# Swapping side chains on an antibody against a bacterial UPF0175 protein

The target is a bacterial UPF0175 family protein, or possibly one domain of it: MPLVVSDELLLSLGMSEAEIRLELAFLLFERGRCSLARASRFAGVSRLRFQKLLADRGIPIHYGTEEFRQDLKHLNEVGLI

The starting binder is an antibody Fv: VH: QVQLQESGPGLVAPSQSLSITCTVSGFSLTSYEVNWVRQPPGKGLEWLGMISSSGLTAYNSALKSRLSISKDNSKSQVFLKMNSLHTDDTARYYCARRDLFGMDYWGQGTTLTVSS VL: DIVLTQSPASLSASVGETVTITCRASGNVGRRFAWYQQKQGKSPQLLVYYSSMLADGVPSRFSGSGSGTQYSLKINSLQPDDFGSYYCQHYNLNQSTFGGGTKLEIK

In silico complex, binder last:
């Protein structure tokens, strides 16, 4: 079942669906729950733009062995490797 | 490639209604909001309103009694209607896609002249 | 509704100079603030989003700054291509406003 945010809640927060998605992407990335590539795709922004936004918020970018493995797994799942 | 293109009547008499169509390509109207902005000759930009990806509309408070924005997601078209036109409504009318942070793609705009 | 007061309304400058355009909001608008460039006869183009972040392809001699109610666009080392009009904008889900604009002309 997909996550849905009502128009009423959006209006009360003053945020678009896209803004909420970006905040969730920051949260999930910062907690190590998804890779940079996955978080940026979820947020609907380019990897370069997402990296700039992370830097603006003071969220460090950690790309190590685990992030590399996750990127390889994703590429394999979508048939690119 | 993201593109927006406005299409309108060009010349309209006072008291009549305006209808402008924004045809988009390279993105889905279910994923992005579209905004309408006008610019009278030699003057600045004025926000008119928007329609969100889910169909929520909002309007410039000074104009909202005369404005209506709708869309057809399957035809990739957004519509602006404005009633009770005045000569002051003479302007170039733009549609623009807004991502999270700003209006990143704009149409070329279409000129409306309101004249007897 | 938020009102944006943009200044100056017009500005003359020479190639190579540094200029600053300011925009004051009637209430706190936070980071939901953008700058646009419009060259004569063309559609506006996004320069700065989220108050201080450069849009893709925008040269680093442009910079946006500010918070709360006070915002600035700075253009270092003006180039011939930079002459035109500039607009600030604030936005949220159901409201958006542009500043009155600044026409930047060659001296």
């Amino acid at each position: 079942m997909p996550l849905v945010v009502s128009d009423e809640l959006l209006l009360s927060l003053g945020m678009s669906e896209a803004e909420i998605r970006l905040e969730l992407a920051f949260l999930l990335f910062e907690r190590g729950r998804c890779s940079l590539a996955r978080a940026s795709r979820f947020a609907g922004v380019s990897r370069l733009r997402f990296q700039k936004l992370l830097a603006d918020r003071g969220i460090p970018i950690h790309y190590g062995t685990e992030e590399f493995r996750q990127d390889l797994k994703h590429l394999n799942e979508v048939g690119l490797i | 490639q993201v593109q927006l293109q406005e299409s309108g009547p060009g010349l309209v008499a006072p008291s009549q209604s305006l209808s402008i169509t924004c045809t988009v390509s390279g993105f889905s109207l279910t994923s992005y909001e579209v905004n309408w902005v006008r610019q009278p000759p030699g003057k600045g930009l004025e926000w008119l309103g928007m329609i969100s990806s889910s169909g929520l509309t909002a309007y410039n408070s000074a104009l909202k009694s005369r404005l209506s924005i709708s869309k057809d997601n399957s035809k990739s078209q957004v519509f602006l209607k404005m009633n009770s036109l005045h000569t002051d409504d003479t302007a170039r009318y733009y549609c623009a896609r807004r991502d999270l942070f700003g209006m990143d793609y704009w149409g070329q705009g279409t000129t409306l002249t309101v004249s007897s | 509704d938020i009102v944006l007061t943009q200044s100056p309304a017009s500005l003359s400058a020479s190639v190579g100079e540094t200029v600053t355009i300011t925009c004051r909001a009637s209430g706190n608008v936070g980071r939901r603030f953008a700058w646009y460039q419009q060259k004569q006869g063309k559609s506006p183009q996004l320069l700065v989003y989220y108050s201080s972040m450069l849009a893709d392809g925008v040269p680093s001699r442009f910079s946006g700054s500010g918070s709360g109610t006070q915002y600035s666009l700075k253009i270092n080392s003006l180039q011939p291509d930079d002459f035109g009009s500039y607009y600030c904008q604030h936005y949220n889900l159901n409201q958006s406003t542009f500043g009155g604009g600044t026409k930047l002309e060659i001296k």

The site is mostly helical. It includes a leucine-rich stretch of the target from Asp7 to Leu13, a loop from Gly14 to Ser16, a helical segment from Ala18 to Phe26, the loop residue Val45, and a heavily charged stretch from Arg49 to Arg57.

Every structure and outcome here was computed, and nothing was measured. Residues are numbered sequentially along each chain, with no antibody numbering scheme. A script chose the swaps, and each candidate was built on the current lead and compared with it. The first lead was the starting Fv, which the model could not place reliably on the target.

## 1. VH Leu100 and VL Asn94

Predicted affinity for the candidate with VH leucine 100 to isoleucine and VL asparagine 94 to isoleucine went down. The first swap moved a side-chain branch closer to the CDR-H3 backbone, and the second replaced a polar amide in CDR-L3 with hydrocarbon. Neither version docked convincingly, so contacts could not explain the drop. The start remained the lead.

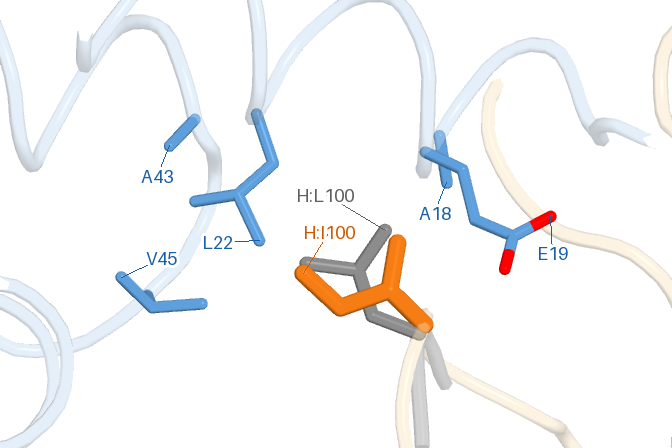
VH leucine 100 to isoleucine, with target Ala18, Glu19 and Leu22; in all close-ups the old side chain is gray, the new one orange and the target's residues blue. In every panel, a dashed line is a polar contact in that particular model; some don't hold up in repeat predictions, and the text doesn't count them.

## 2. VL Asn92 and Leu93

According to the structural model, VL asparagine 92 to tyrosine with VL leucine 93 to glycine decreased binding. Together they added a large ring to CDR-L3 and removed the side chain next door. Glycine may have loosened the loop, but the placement was too uncertain to tell. Both swaps were dropped.

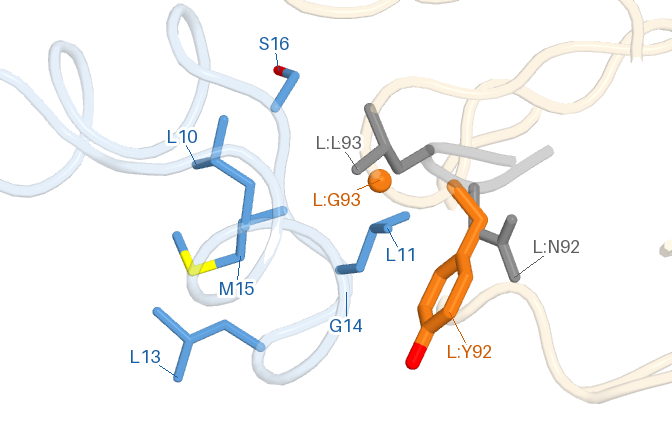
VL asparagine 92 to tyrosine and leucine 93 to glycine, with target Leu10, Leu11 and Leu13 to Ser16.

## 3. VL Arg32 and Leu93

The binder was modified through VL arginine 32 to isoleucine and VL leucine 93 to phenylalanine, and its predicted affinity fell. CDR-L1 lost a positive charge, while CDR-L3 gained a rigid aromatic ring. No dependable binding geometry emerged to explain the result, and the lead stayed unchanged.

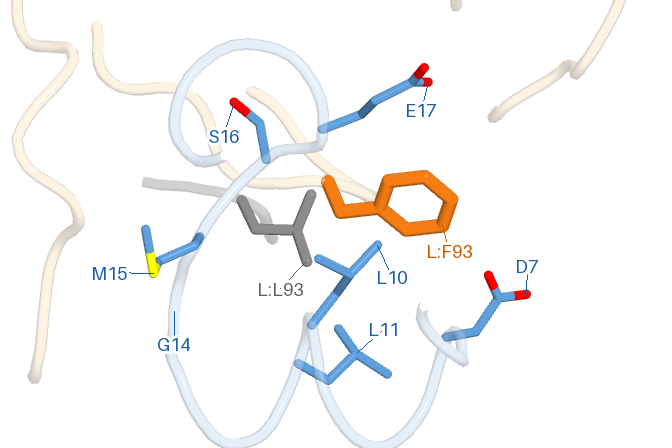
VL leucine 93 to phenylalanine, with target Leu10, Leu11 and Gly14 to Glu17.

## 4. VL Tyr49 and Leu93

For the variant combining VL tyrosine 49 to serine and VL leucine 93 to isoleucine, computed affinity went down. Serine kept a hydroxyl at this framework position but lacked tyrosine's reach, and isoleucine changed the shape of the CDR-L3 side chain at equal size. With the docking unresolved, neither could be singled out, and neither was kept.

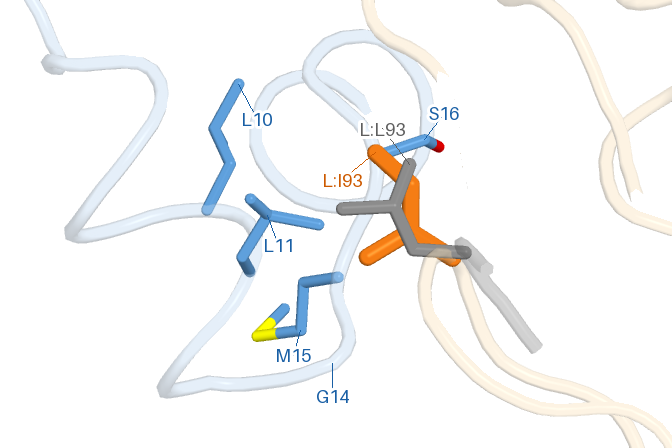
VL leucine 93 to isoleucine, with target Leu10, Leu11 and Gly14 to Ser16.

## 5. VH Ser54 and Phe101

In the model, VH serine 54 to alanine with VH phenylalanine 101 to proline weakened binding. Alanine removed a hydroxyl from CDR-H2. Proline cost CDR-H3 both an aromatic ring and a backbone NH, a possible hydrogen-bond donor. The complex remained too ill-defined to show what mattered, and the pair was set aside.

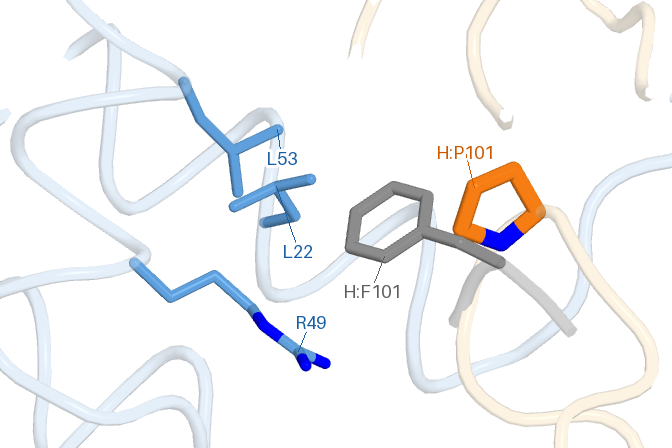
VH phenylalanine 101 to proline, with target Leu22, Arg49 and Leu53.

## 6. VH Leu56 and VL Arg31

With VH leucine 56 to methionine and VL arginine 31 to histidine, the binder's expected affinity fell. Methionine kept the CDR-H2 position hydrophobic but more flexible, while histidine gave CDR-L1 a shorter, mostly uncharged side chain. There were no trustworthy contacts to compare, and the start held its place.

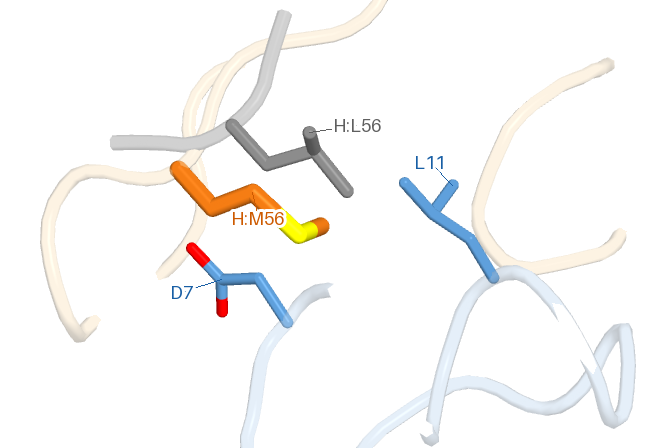
VH leucine 56 to methionine, with target Asp7 and Leu11.

## 7. VH Ser53 and Asp99

Predicted affinity for VH serine 53 to arginine plus VH aspartate 99 to asparagine went down. Both made the binder more positive, by adding a long basic side chain to CDR-H2 and neutralizing an acid in CDR-H3. The uncertain placement left it open whether charge or bulk was responsible. Both were discarded.

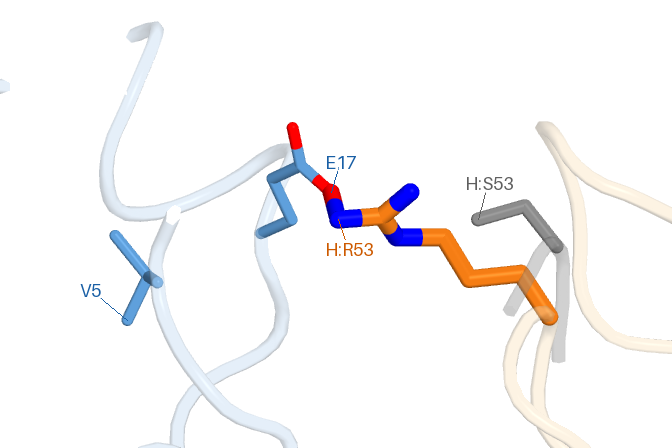
VH serine 53 to arginine, with target Val5 and Glu17.

## 8. VH Ser54 and VL Arg32

According to the model, VH serine 54 to threonine and VL arginine 32 to asparagine reduced binding. Threonine added just a methyl group to CDR-H2, whereas asparagine took length and charge from CDR-L1. Both candidates that replaced VL Arg32 fared worse, though each had a second swap and neither docked reliably. The lead did not change.

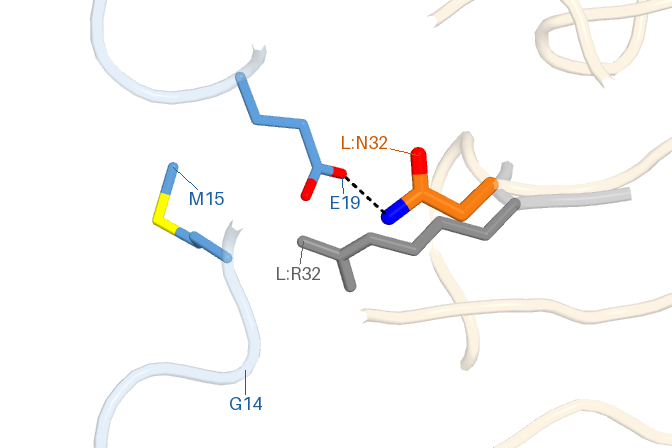
VL arginine 32 to asparagine, with target Gly14, Met15 and Glu19.

## 9. VH Ser53 and VL Ser52

The binder took on VH serine 53 to alanine and VL serine 52 to valine, and its predicted affinity held roughly steady. CDR-H2 and CDR-L2 each traded a hydroxyl for a small nonpolar side chain. Without a settled interface, this was weak evidence that either serine was dispensable. The start stayed in the lead.

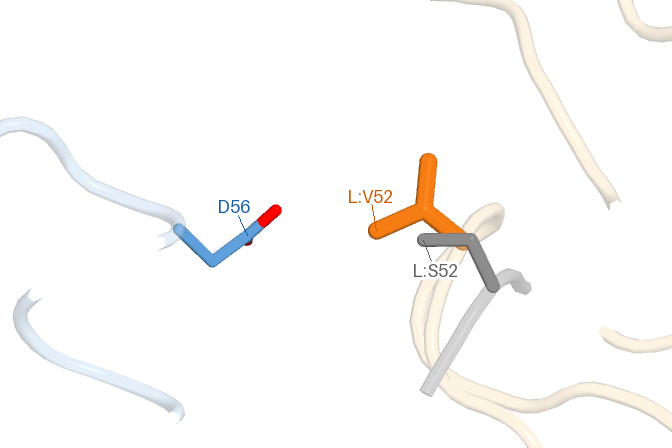
VL serine 52 to valine, with target Asp56.

## 10. VH Leu56 and VL Leu93

Computed affinity for the variant with VH leucine 56 to lysine and VL leucine 93 to tyrosine dropped. One hydrophobic side chain became charged, and the other became a polar-tipped ring. Glycine, phenylalanine, isoleucine and tyrosine at VL 93 had now all appeared in weaker candidates, which hinted at a preference for leucine, though no firm contacts explained it. Neither swap was carried forward.

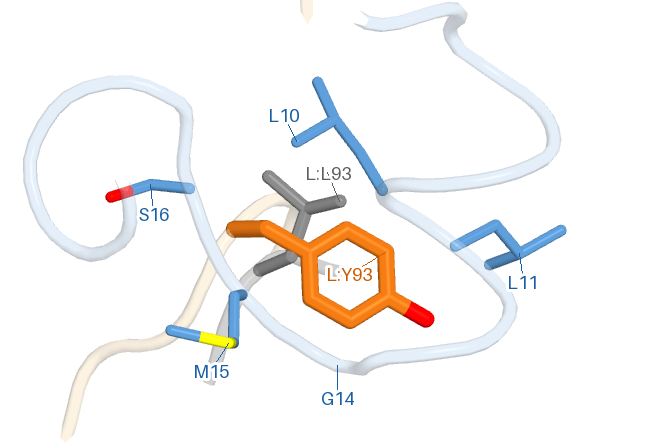
VL leucine 93 to tyrosine, with target Leu10, Leu11 and Gly14 to Ser16.

## 11. VH Phe101 and VL Asp56

The structural model indicated that VH phenylalanine 101 to aspartate with VL aspartate 56 to leucine decreased binding. Net charge was preserved, but CDR-H3 exchanged a ring for an acid while CDR-L2 gained a hydrophobic side chain. An acid is costly to bury, although the unresolved docking could not show whether that applied here. The lead was unchanged.

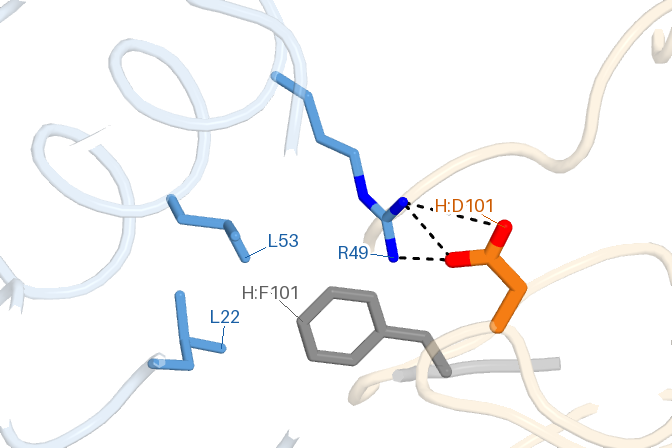
VH phenylalanine 101 to aspartate, with target Leu22, Arg49 and Leu53.

## 12. VH Glu33 and VL Tyr91

The binder was altered through VH glutamate 33 to aspartate and VL tyrosine 91 to proline, and its predicted affinity rose sharply. The model now placed the Fv well enough to read contacts, yet the new residues made hardly any. VH Asp33, in CDR-H1, only grazed target Ser16, and VL Pro91, in CDR-L3, had no consistent contact with the target.

The benefit was therefore probably indirect. Both side chains were smaller than those they replaced and may have made room for the target, and proline may also have fixed CDR-L3 in a useful shape. Their contributions could not be separated. This candidate became the current lead.

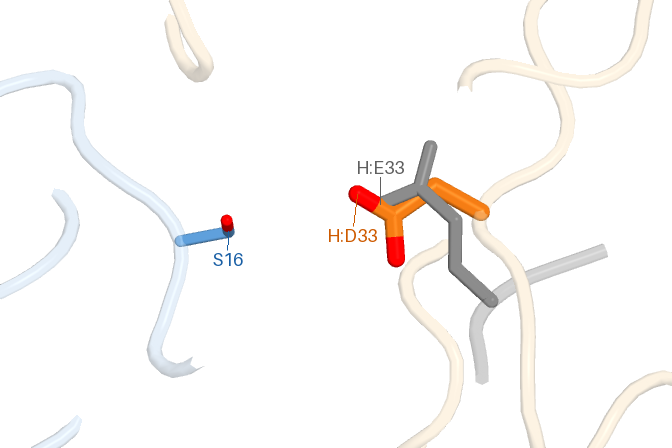
VH glutamate 33 to aspartate, with target Ser16.

## 13. VH Gly102 and VL Asn92

Predicted affinity for the candidate adding VH glycine 102 to serine and VL asparagine 92 to aspartate went up by a large margin. Locally, little changed. VH 102, in CDR-H3, had no lasting target contact before or after, and VL Asp92 rested against target Gly14 just as the asparagine had.

The differences lay elsewhere. VH Phe101 gained packing against target Met15 and a backbone hydrogen bond to target Glu19, and VL Tyr50 gained a hydrogen bond to target Glu23. Meanwhile, VL Arg32 lost its salt bridge to Glu19. Serine may have steadied CDR-H3, or the new acid may have drawn Arg32 away, but neither swap was tested alone. Both joined the lead.

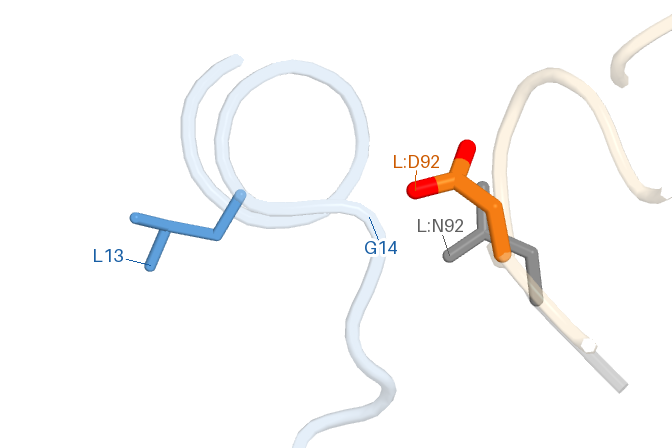
VL asparagine 92 to aspartate, with target Leu13 and Gly14.

## 14. VH Leu100 and VL Arg31

According to the model, VH leucine 100 to valine with VL arginine 31 to tyrosine greatly decreased binding. Leu100 had packed against target Ala18, Glu19 and Leu22, and the shorter valine no longer reached Leu22. Arg31 had formed a salt bridge with target Asp56, despite lying near the like charge of target Arg57. Tyrosine lay against Arg57 without that repulsion but gave up the bridge.

VH Phe101 also shifted onto target Leu22, losing its Met15 packing and its backbone bond to Glu19. A restored salt bridge from VL Arg32 to Glu19 and new packing of VL Tyr50 on target Leu53 apparently did not compensate. Isoleucine at VH 100 had also been in a weaker candidate, so leucine's shape may matter as well as its reach. The current lead stood.

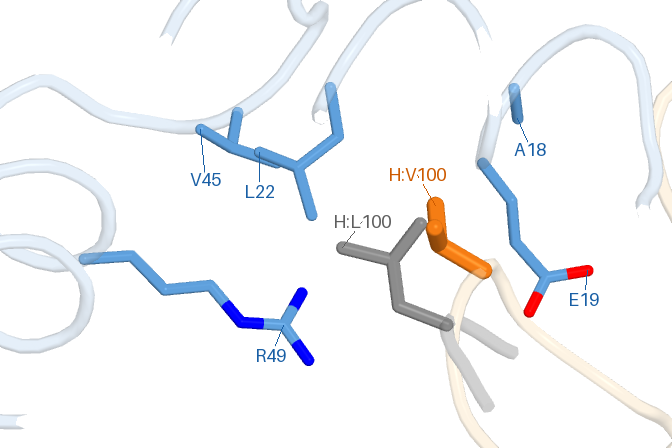
VH leucine 100 to valine, with target Ala18, Glu19, Leu22, Val45 and Arg49.

## 15. VL Arg31 and Tyr50

The binder received VL arginine 31 to lysine and VL tyrosine 50 to phenylalanine, and its modelled affinity fell. Lysine kept the positive charge but only brushed target Asp56, where arginine had made a salt bridge. In CDR-L2, Tyr50 had hydrogen-bonded to target Glu23 and Arg57 and packed against target Phe26 and Arg57. Phenylalanine, lacking the hydroxyl, retained only the packing on Arg57.

Both swaps looked conservative, yet each removed a specific polar group, arginine's broad guanidinium or tyrosine's hydroxyl. Either loss could account for the decline, and neither swap was adopted.

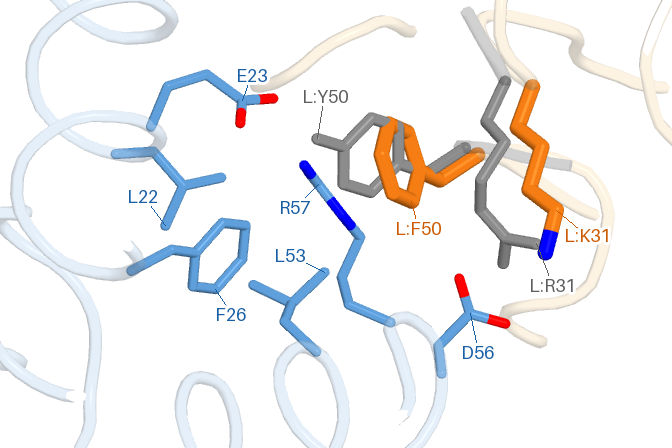
VL arginine 31 to lysine and tyrosine 50 to phenylalanine, with target Glu23, Phe26, Asp56 and Arg57.

## 16. VH Ala58 and Phe101

Predicted affinity for the variant with VH alanine 58 to proline and VH phenylalanine 101 to tryptophan went down. In CDR-H2, proline packed against target Leu11, which alanine had only skimmed. Tryptophan still packed on and hydrogen-bonded to target Glu19, but it left target Met15 for Leu22 and Leu53.

Elsewhere, VL Arg32 regained its salt bridge to Glu19, and VL Asn94 gained a hydrogen bond to the backbone of Leu11. However, VL Tyr49 lost its hydrogen bond to target Arg49, and VL Tyr50 lost its hold on target Glu23 and Phe26. The larger ring may have displaced these tyrosines, though the proline could also have contributed. The lead was retained.

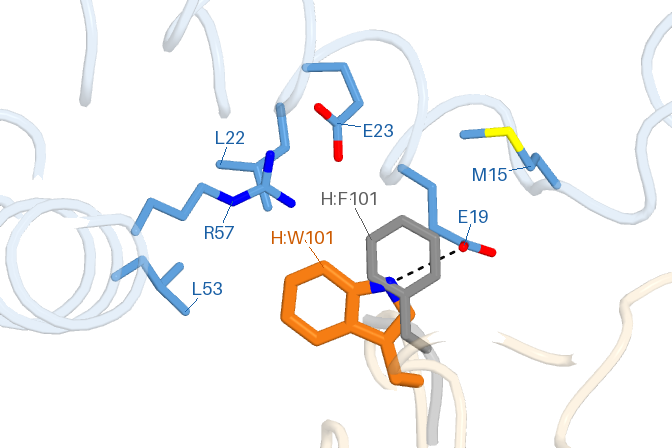
VH phenylalanine 101 to tryptophan, with target Met15, Glu19, Leu22 and Leu53.

## What the predictions favor

The best design overall was candidate 13, carrying VH Asp33 and Ser102 with VL Pro91 and Asp92. It was predicted to bind far better than the start, with moderate confidence in its interface.

Its sequence: VH: QVQLQESGPGLVAPSQSLSITCTVSGFSLTSYDVNWVRQPPGKGLEWLGMISSSGLTAYNSALKSRLSISKDNSKSQVFLKMNSLHTDDTARYYCARRDLFSMDYWGQGTTLTVSS VL: DIVLTQSPASLSASVGETVTITCRASGNVGRRFAWYQQKQGKSPQLLVYYSSMLADGVPSRFSGSGSGTQYSLKINSLQPDDFGSYYCQHPDLNQSTFGGGTKLEIK

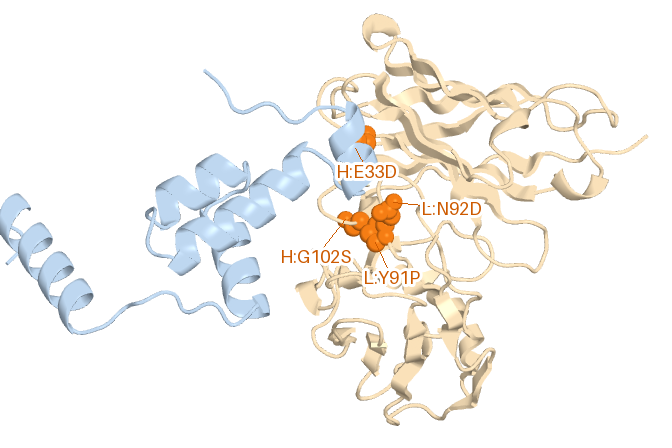
The whole final complex, with the target pale blue, the binder pale orange and the side chains that differ from the start as orange spheres.

The predictions favor hydrophobic side chains of the right shape over the target's first helices and their connecting loop. VH Leu100 covered target Ala18, Glu19 and Leu22, and VH Phe101 covered Met15 and Glu19 while bonding to Glu19 through its backbone. VL Leu93 lay against target Leu10 and Gly14 to Ser16, with a backbone-to-backbone hydrogen bond to Gly14. VH Leu56 and VL Asn94 packed on target Leu11, and VL Arg32 packed on Met15 and bonded to the Leu13 backbone.

The target's charged residues called for matching polar groups. Salt bridges joined VH Arg98 to target Glu19, VH Asp99 to target Arg49, and VL Arg31 to target Asp56. Hydrogen bonds linked VL Tyr49 to Arg49, VL Tyr50 to Glu23 and Arg57, and VL Ser52 to Asp56, while VL Met53 packed on target Lys52, Leu53 and Asp56.

The predictions argue against replacing VH Leu100, VH Phe101, VL Leu93 or the VL arginines at 31 and 32, even with close relatives, and against removing either VL tyrosine at 49 and 50. Because swaps always came in pairs, these warnings remain inferences. The large predicted gains came from positions with little direct target contact, so the model favors keeping the main contact residues and adjusting the loops that support them.